The target is ribosome-binding factor A from Spirochaetota.

Target sequence: MAENIRLRRVESSIQNEIGMMILRQMIKDPRVTETMTVTRVEVSKDIAYAKVYISSLAGEHSLEEGVQALNHAAGFIQARVARQIKTKNTPKLRFFEDHSIELGVEMTRKLEELDR

Starting antibody Fv, numbered sequentially along each chain: VH: EVQLVESGGGLVQPGGSLRLSCATSGFTFSYYHMSWVRQPPGKALEWLGFIRIKRYGYTTEYSASVKGRFSISRDNSQSILYLQMNTLRAEDSATYYCARVNFNDYAMDYWGQGTSVTVSS VL: DIVMTQSPSSLAVSAGEKVTMSCKSSQSLFNSDYDGNALAWYQQKPGQSPKLLIYWASFRASGVPDRFTGSGSGTDFTLTINGVQAEDLAVYYCKQRIKGITFGGGTKLELK

In silico complex, binder last:
Amino acid sequence: MAENIRLRRVESSIQNEIGMMILRQMIKDPRVTETMTVTRVEVSKDIAYAKVYISSLAGEHSLEEGVQALNHAAGFIQARVARQIKTKNTPKLRFFEDHSIELGVEMTRKLEELDR
Amino acid sequence: EVQLVESGGGLVQPGGSLRLSCATSGFTFSYYHMSWVRQPPGKALEWLGFIRIKRYGYTTEYSASVKGRFSISRDNSQSILYLQMNTLRAEDSATYYCARVNFNDYAMDYWGQGTSVTVSS
Amino acid sequence: DIVMTQSPSSLAVSAGEKVTMSCKSSQSLFNSDYDGNALAWYQQKPGQSPKLLIYWASFRASGVPDRFTGSGSGTDFTLTINGVQAEDLAVYYCKQRIKGITFGGGTKLELK
Repeated sequence: MAENIRLRRVESSIQNEIGMMILRQMIKDPRVTETMTVTRVEVSKDIAYAKVYISSLAGEHSLEEGVQALNHAAGFIQARVARQIKTKNTPKLRFFEDHSIELGVEMTRKLEELDR
Repeated sequence: EVQLVESGGGLVQPGGSLRLSCATSGFTFSYYHMSWVRQPPGKALEWLGFIRIKRYGYTTEYSASVKGRFSISRDNSQSILYLQMNTLRAEDSATYYCARVNFNDYAMDYWGQGTSVTVSS
Repeated sequence: DIVMTQSPSSLAVSAGEKVTMSCKSSQSLFNSDYDGNALAWYQQKPGQSPKLLIYWASFRASGVPDRFTGSGSGTDFTLTINGVQAEDLAVYYCKQRIKGITFGGGTKLELK
């Protein structure tokens, strides 16, 4: 019970910090755009590893390319996350594509076109 | 919870054809690449191929062992993955698994229980 | 084709022991687009379908106990089980994703 609450708090902290880094364009690779969103974070029980899911609206660069750039910058991102998280260990990060927002927006546009 | 259920296996003669189905639930099927893997009795896993999502043009890749004989397709409206197997040989006898694919590393995070295919005269 | 070689083919250990098993690839598994090694480990218990243990060489999948550790880079990879338990009786497969997908031949873990 208390362990699961702690893990969820760590996940939320990582999600918020990385979301803010993306929004403020702190990652200088142009493949990372401010329209990218962290949709979920999964942290291992020992807080050694984190899987970070990234979704995007349609943008200038593909979601795949943005996720590649985030993985290339993972060490930089981990270091900044470490400054914000009050745990013994800061997890190593891996970033993954999440197509939920992209596909959901396309479905909404199609439904609105049909209603016209 | 994520579920994948294969069906359509059975006994078939050499040179025959068979179509396997993988019914999925507990996740939005259209969001994920999908893969087929087989395992002959008592032997190692063998990857067969995968099919990508619509955003990636439904592109496929196949292992050399099945390329030209097998084809993978998907029905996103029904959340079903298919494997069409043609020109079957005795060495195609195996348990066939479908699996959900992670995007970046193509790791297979959820697997079905498998369906058995036996190719025998 | 990238060849994946696992060793040993089988081993038997007592509960609580540390186990290591090897996976070697004929080509480097480093993917520069992701700055990582495209190597995964799977566990298959008797009569069950495979289960993902490790992705990107060293990252534990959700729900995997911390006694499982993946390590290595390039062409040489290791799965370590620190304190083997009875439920770890399985065959372990490594898998590459640089060119196509190839599984290793497997390492069978038995308990004495």

Every structure and binding outcome here comes from prediction, and none from measurement.

What is the predicted binding consequence of VL D33K? Improvement. This CDR-L1 residue rests against the target's Q68 as either aspartate or lysine, while VH R55 gains a hydrogen bond to the backbone of target G59. A positive charge may suit a helical region carrying the target's E60 and E64, though no salt bridge from the lysine appears. This design becomes the parent sequence.

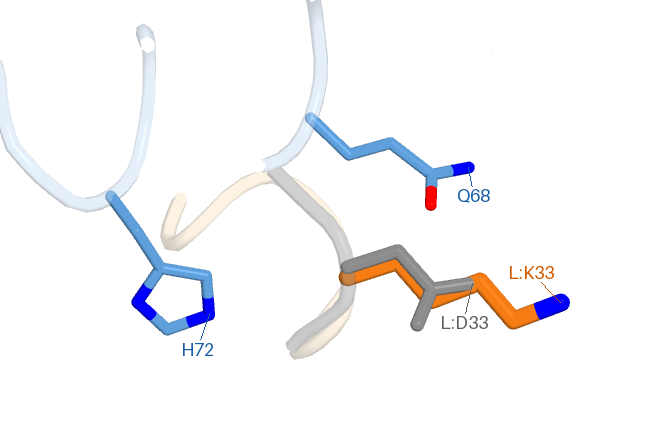
VL D33K beside target Q68 and H72, with the old side chain in gray, the new one in orange and target residues in blue. Each close-up shows one of several predicted models, with close polar atoms joined by dashes; the description keeps to bonds found in a majority of the models.

Would VH Y31Q, Y56H and F103R with VL D35T count as an affinity-maturing change? Yes, predicted affinity rises. In CDR-H3, F103 lies against target E97 and H99, whereas arginine forms salt bridges with E60 and E102 and hydrogen-bonds to H99, a good match for this acidic patch. In CDR-H1, residue 31 trades target S100 and L103 for E102, and in CDR-H2, residue 56 gives up its hydrogen bond to target E97. VL T35, in CDR-L1, keeps the aspartate's contacts and adds target N71.

The pose also shifts, bringing hydrogen bonds from VL Y34 and Y55 to target E64 and K51, respectively. The arginine is a plausible contributor, but its effect is not isolated. All four substitutions enter the parent sequence.

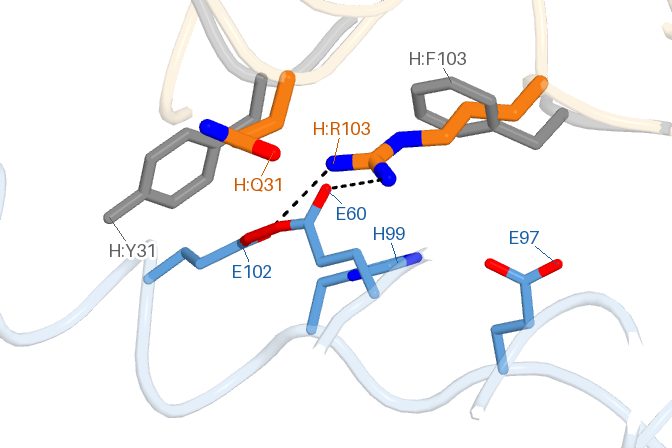
VH F103R and Y31Q with target E60, E97, H99 and E102, the old binder laid onto the new pose.

True or false: VH S30I costs the binder some of its binding. False; predicted binding is about the same. Neither serine nor isoleucine at this CDR-H1 position makes lasting contact with the target, so the extra hydrophobic bulk presumably has nothing to bury. VH R55 picks up a hydrogen bond to target H61 without evident benefit, and the parent sequence stays.

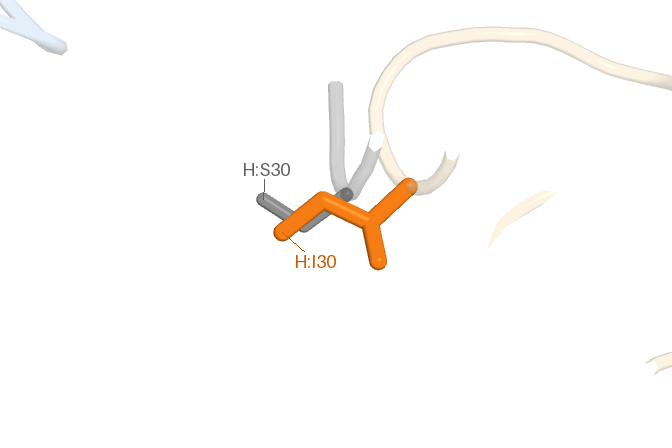
VH S30I, with no target residue near enough to be drawn.

How, does VH R103T with VL Y34D and R60I change binding? It sharply erodes predicted binding. The variant cannot be placed reliably, so only the old contacts can guide us. Threonine cannot replace the salt bridges of VH R103. Aspartate at VL 34 would put a negative charge where tyrosine hydrogen-bonds to target E64, and isoleucine in CDR-L2 lacks the polar side chain that VL R60 lays against target Y49. Any of these could matter, and none is kept.

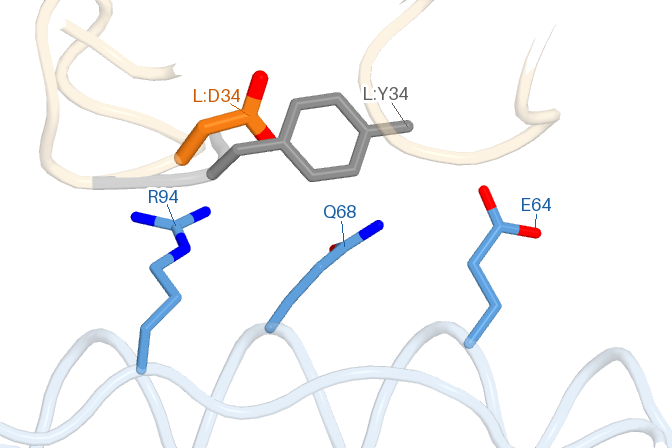
VL Y34D laid onto the earlier design's pose, with target E64, Q68 and R94.

What verdict would you give VL Y34M, A57V and S58I? Favourable; predicted binding goes up. Methionine in CDR-L1 loses the tyrosine's hydrogen bond to target E64 but still touches Q68 and keeps the backbone hydrogen bond to R94. In CDR-L2, residue 58 exchanges a hydrogen bond to target K92 for contact with Y49, whose ring offers isoleucine a nonpolar surface. Residue 57 has no persistent target contact before or after. Better hydrophobic packing may explain the gain, though the credit belongs to the set, which joins the parent sequence.

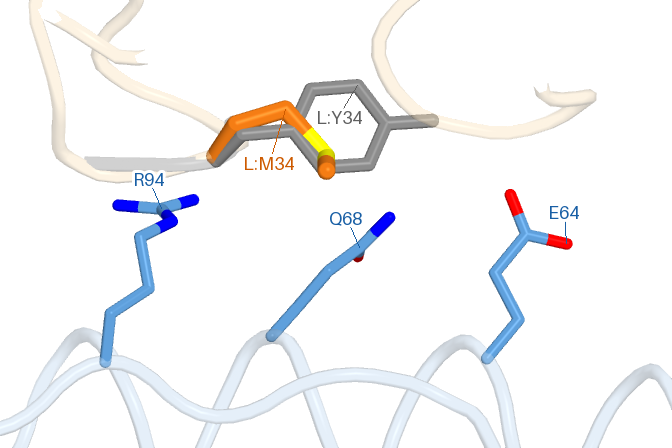
VL Y34M with target E64, Q68 and R94.

Do VH D105E and VL Y55H and R60P compromise binding? Yes, binding is predicted to weaken. VH 105, in CDR-H3, loses its faint touch on target F96. At framework position VL 55, the smaller histidine still hydrogen-bonds to target K51 and meets F96, but no longer lies along K51. Proline at VL 60 has neither a backbone NH nor a polar side chain, and the hydrogen bonds to target Y49 disappear. Salt bridges gained by VH R55 and R103, with target E64 and E97 respectively, evidently do not make up for the losses. The parent sequence stands.

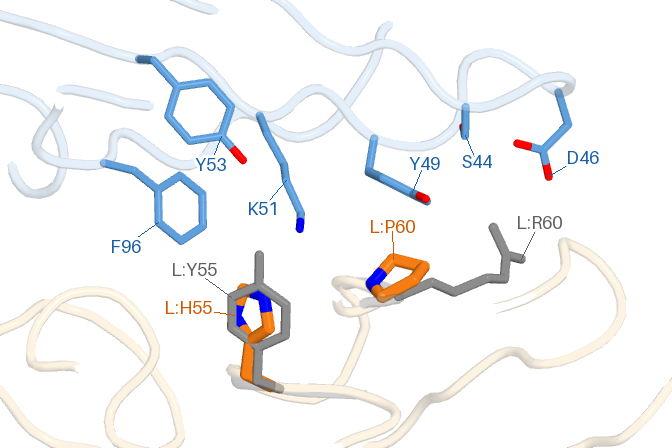
VL R60P and Y55H with target S44, D46, Y49, K51, Y53 and F96.

Which verdict describes the predicted effect of VH R55G and R103V with VL F59M? Decline, and a steep one. Glycine in CDR-H2 only grazes target E60 and H61, while valine in CDR-H3 simply leans on E97, so both arginines' salt bridges are gone. Methionine in CDR-L2 preserves the phenylalanine's contacts with target Y49, K51 and R94 and adds F96. Losing positive charge opposite the acidic patch is therefore the likelier cause, and the design is dropped.

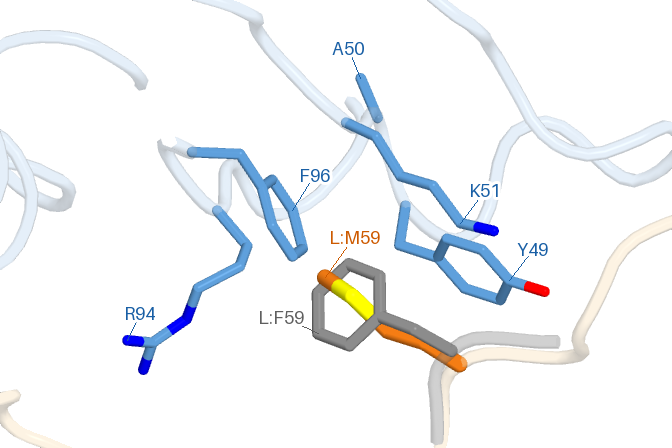
VL F59M with target Y49, A50, K51, R94 and F96.

Is VL W56E an affinity-maturing substitution? No, predicted affinity falls sharply. The CDR-L2 tryptophan covers target R94 and F96, while glutamate forms a salt bridge with R94 and leaves F96. VL M34 and T35 also lose touch with target Q68 and N71, respectively. Because the substitution comes alone, it suggests that a broad aromatic face, able to meet both an arginine and a phenyl ring, is worth more here than an exposed charge pair. The tryptophan stays.

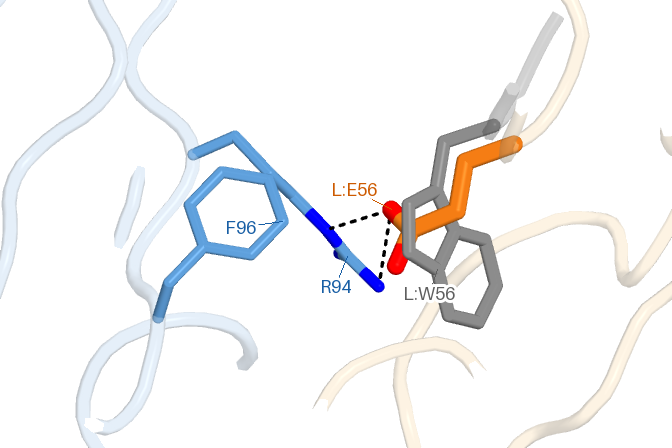
VL W56E with target R94 and F96.

True or false: VH R55L with VL T35I, G36D and Y55W gives up binding. True, much of the predicted binding is lost. No dependable arrangement of the complex emerges, so the reasons are conjecture. Leucine cannot maintain the salt bridge from VH 55 to target E60, and tryptophan lacks the hydroxyl available to VL Y55 for bonding with K51. In CDR-L1, isoleucine adds bulk beside target N71 and H72, and aspartate replaces a glycine that just brushes R94. The parent sequence is unchanged.

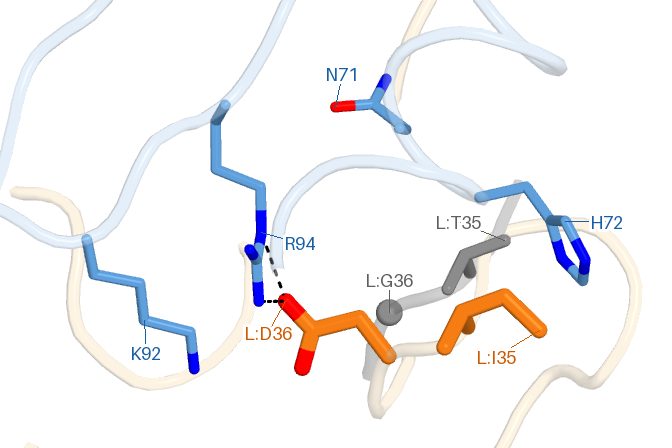
VL T35I and G36D with target N71, H72, K92 and R94.

What, briefly, do VL K33L, G36K, Y55A and I58T do to binding? They greatly weaken it, according to the prediction. The binder adopts a different pose, with VL 33 moving from target Q68 to S100 and I101, and VL 36 from the edge of R94 to L57. The smaller residues at VL 55 and 58 no longer hold target K51, F96 or Y49. Stripping away those contacts while putting lysine near the positive R94 may undermine the earlier pose. These substitutions are discarded.

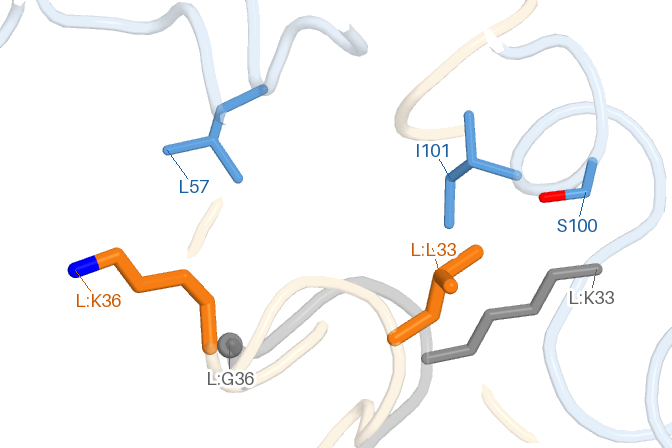
VL K33L and G36K with target L57, S100 and I101, the old binder laid onto the new pose.

What is your verdict on VL F59Y? Neutral; predicted binding is essentially flat. Both rings sit against target Y49, K51 and R94, and the added hydroxyl finds no hydrogen-bond partner on the target. The shared aromatic ring appears to do the work, and the parent sequence keeps phenylalanine.

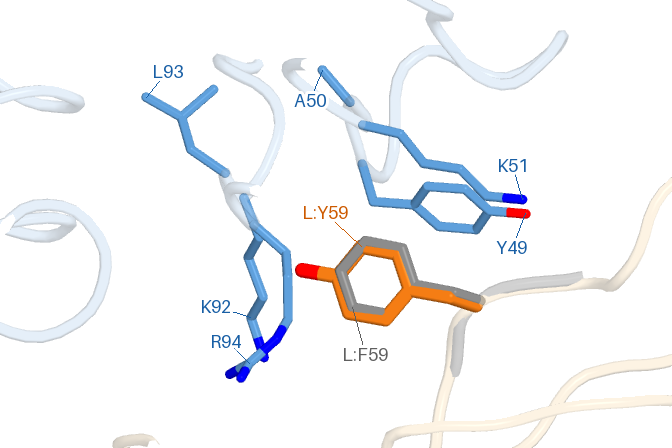
VL F59Y with target Y49, A50, K51, K92, L93 and R94.

Is binding compromised by VH N104F with VL K33N and F59M? Yes, severely so in the prediction. The variant's placement is too uncertain to read new contacts. In the parent sequence, VH N104 of CDR-H3 hydrogen-bonds to target E97, which a phenylalanine side chain cannot do. VL 33 also loses its charge beside target Q68, and VL 59 its ring against Y49. The blame cannot be divided, and nothing is carried forward.

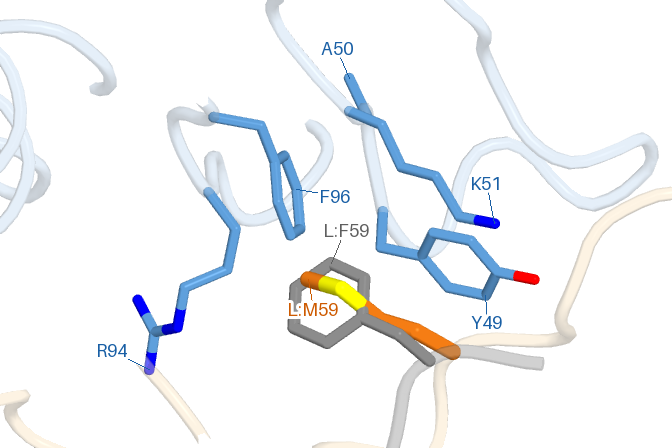
VL F59M with target Y49, A50, K51, R94 and F96.

What is predicted for VH Q31V with VL F59L and R60Y? Decline, by a wide margin. Valine at VH 31 keeps target L103 and adds E102, while leucine at VL 59 trades K51 for F96. Tyrosine at VL 60 retains the backbone hydrogen bond to target K51 but loses all contact with Y49, and VH R103 loses its salt bridge with E60. A looser hold on the target's strands may contribute. The parent sequence remains.

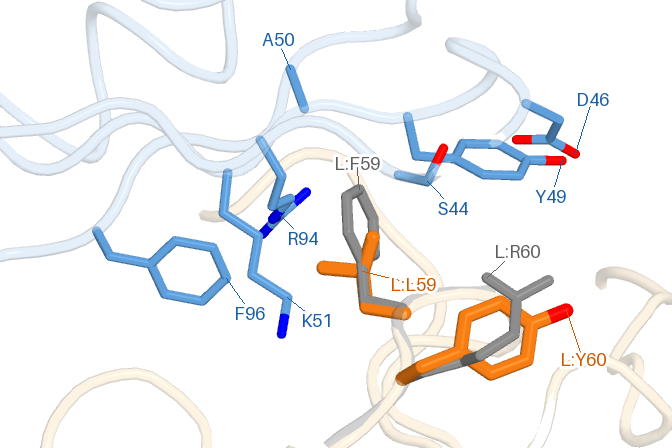
VL F59L and R60Y with target S44, D46, Y49, A50, K51, R94 and F96.

Would VH Q31F with VL G36I, I58V and R60K mature affinity? No, predicted affinity drops steeply. Phenylalanine at VH 31 spreads from target L103 onto H99 and E102, isoleucine at VL 36 presses more fully on R94, and valine at VL 58 still meets Y49. Yet lysine at VL 60 keeps none of the arginine's contacts with target Y49 and K51. Positive charge alone seems insufficient there, although the added bulk elsewhere could also displace the loop. This design is set aside.

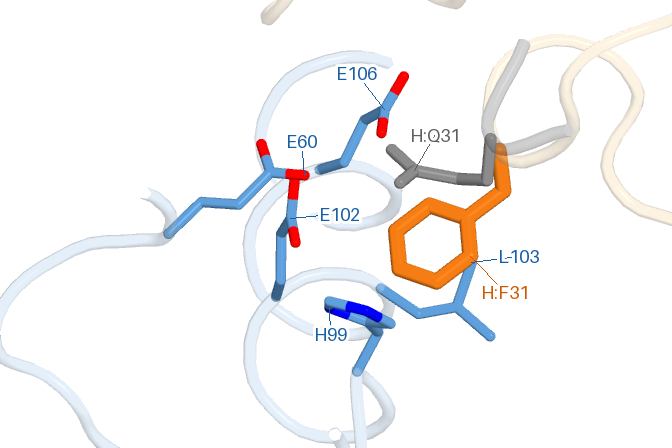
VH Q31F with target E60, H99, E102, L103 and E106.

True or false: VL K33Y, V57A and I58S cost binding. True, and the predicted loss is large. Tyrosine at VL 33 keeps target Q68 and adds a hydrogen bond to R31 and a backbone one to H72. VL 57 still has no lasting contact, while serine at VL 58 only skims target Y49 and K92. VH R103 also loses its salt bridge with target E102. Restoring the starting residues at VL 57 and 58 may sacrifice useful packing, but the tyrosine could share responsibility. The parent sequence is retained.

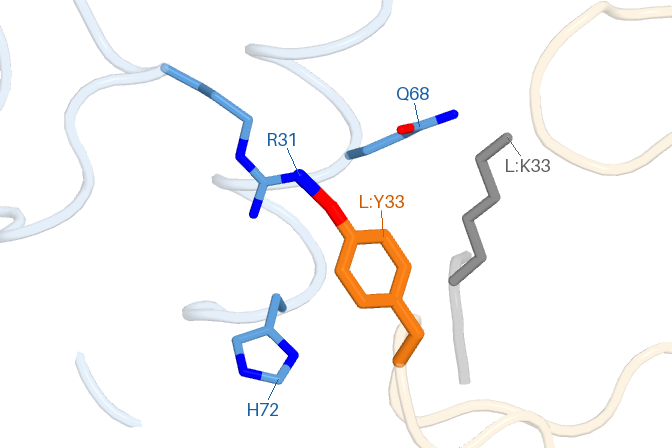
VL K33Y with target R31, Q68 and H72.

The best design overall carries VH Y31Q, Y56H and F103R with VL D33K, Y34M, D35T, A57V and S58I. It is predicted to bind far better than the start, through a confidently modelled interface.

Final sequence: VH: EVQLVESGGGLVQPGGSLRLSCATSGFTFSQYHMSWVRQPPGKALEWLGFIRIKRHGYTTEYSASVKGRFSISRDNSQSILYLQMNTLRAEDSATYYCARVNRNDYAMDYWGQGTSVTVSS VL: DIVMTQSPSSLAVSAGEKVTMSCKSSQSLFNSKMTGNALAWYQQKPGQSPKLLIYWVIFRASGVPDRFTGSGSGTDFTLTINGVQAEDLAVYYCKQRIKGITFGGGTKLELK

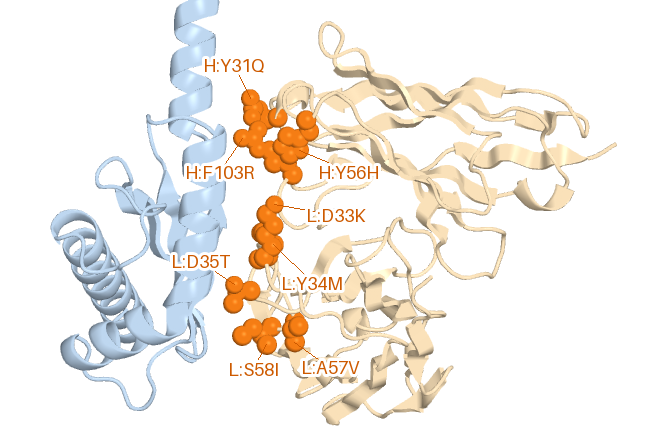
The final complex, with the target in pale blue, the binder in pale orange and side chains that differ from the start as orange spheres.

So what does this target want? On its strands, the predictions favor aromatic and hydrophobic cover: VL W56 over R94 and F96, VL Y55 against K51 and F96, and VL I58 with phenylalanine or tyrosine at VL 59 against Y49. VL R60 adds hydrogen bonds to Y49 and K51. At the acidic patch around target E60 and E102, they favor arginines at VH 55 and 103, with the polar VH N104 beside E97. Along the helix bearing target Q68, N71 and H72, they favor VL K33, M34 and T35, the latter two also bonding to R94 through backbone hydrogen bonds.

The clearest thing to avoid is trading VL W56 for an acidic residue. Designs that remove the interface arginines, replace VL Y55 or enlarge VL G36 are also predicted to bind less well, though those substitutions are only seen in combination.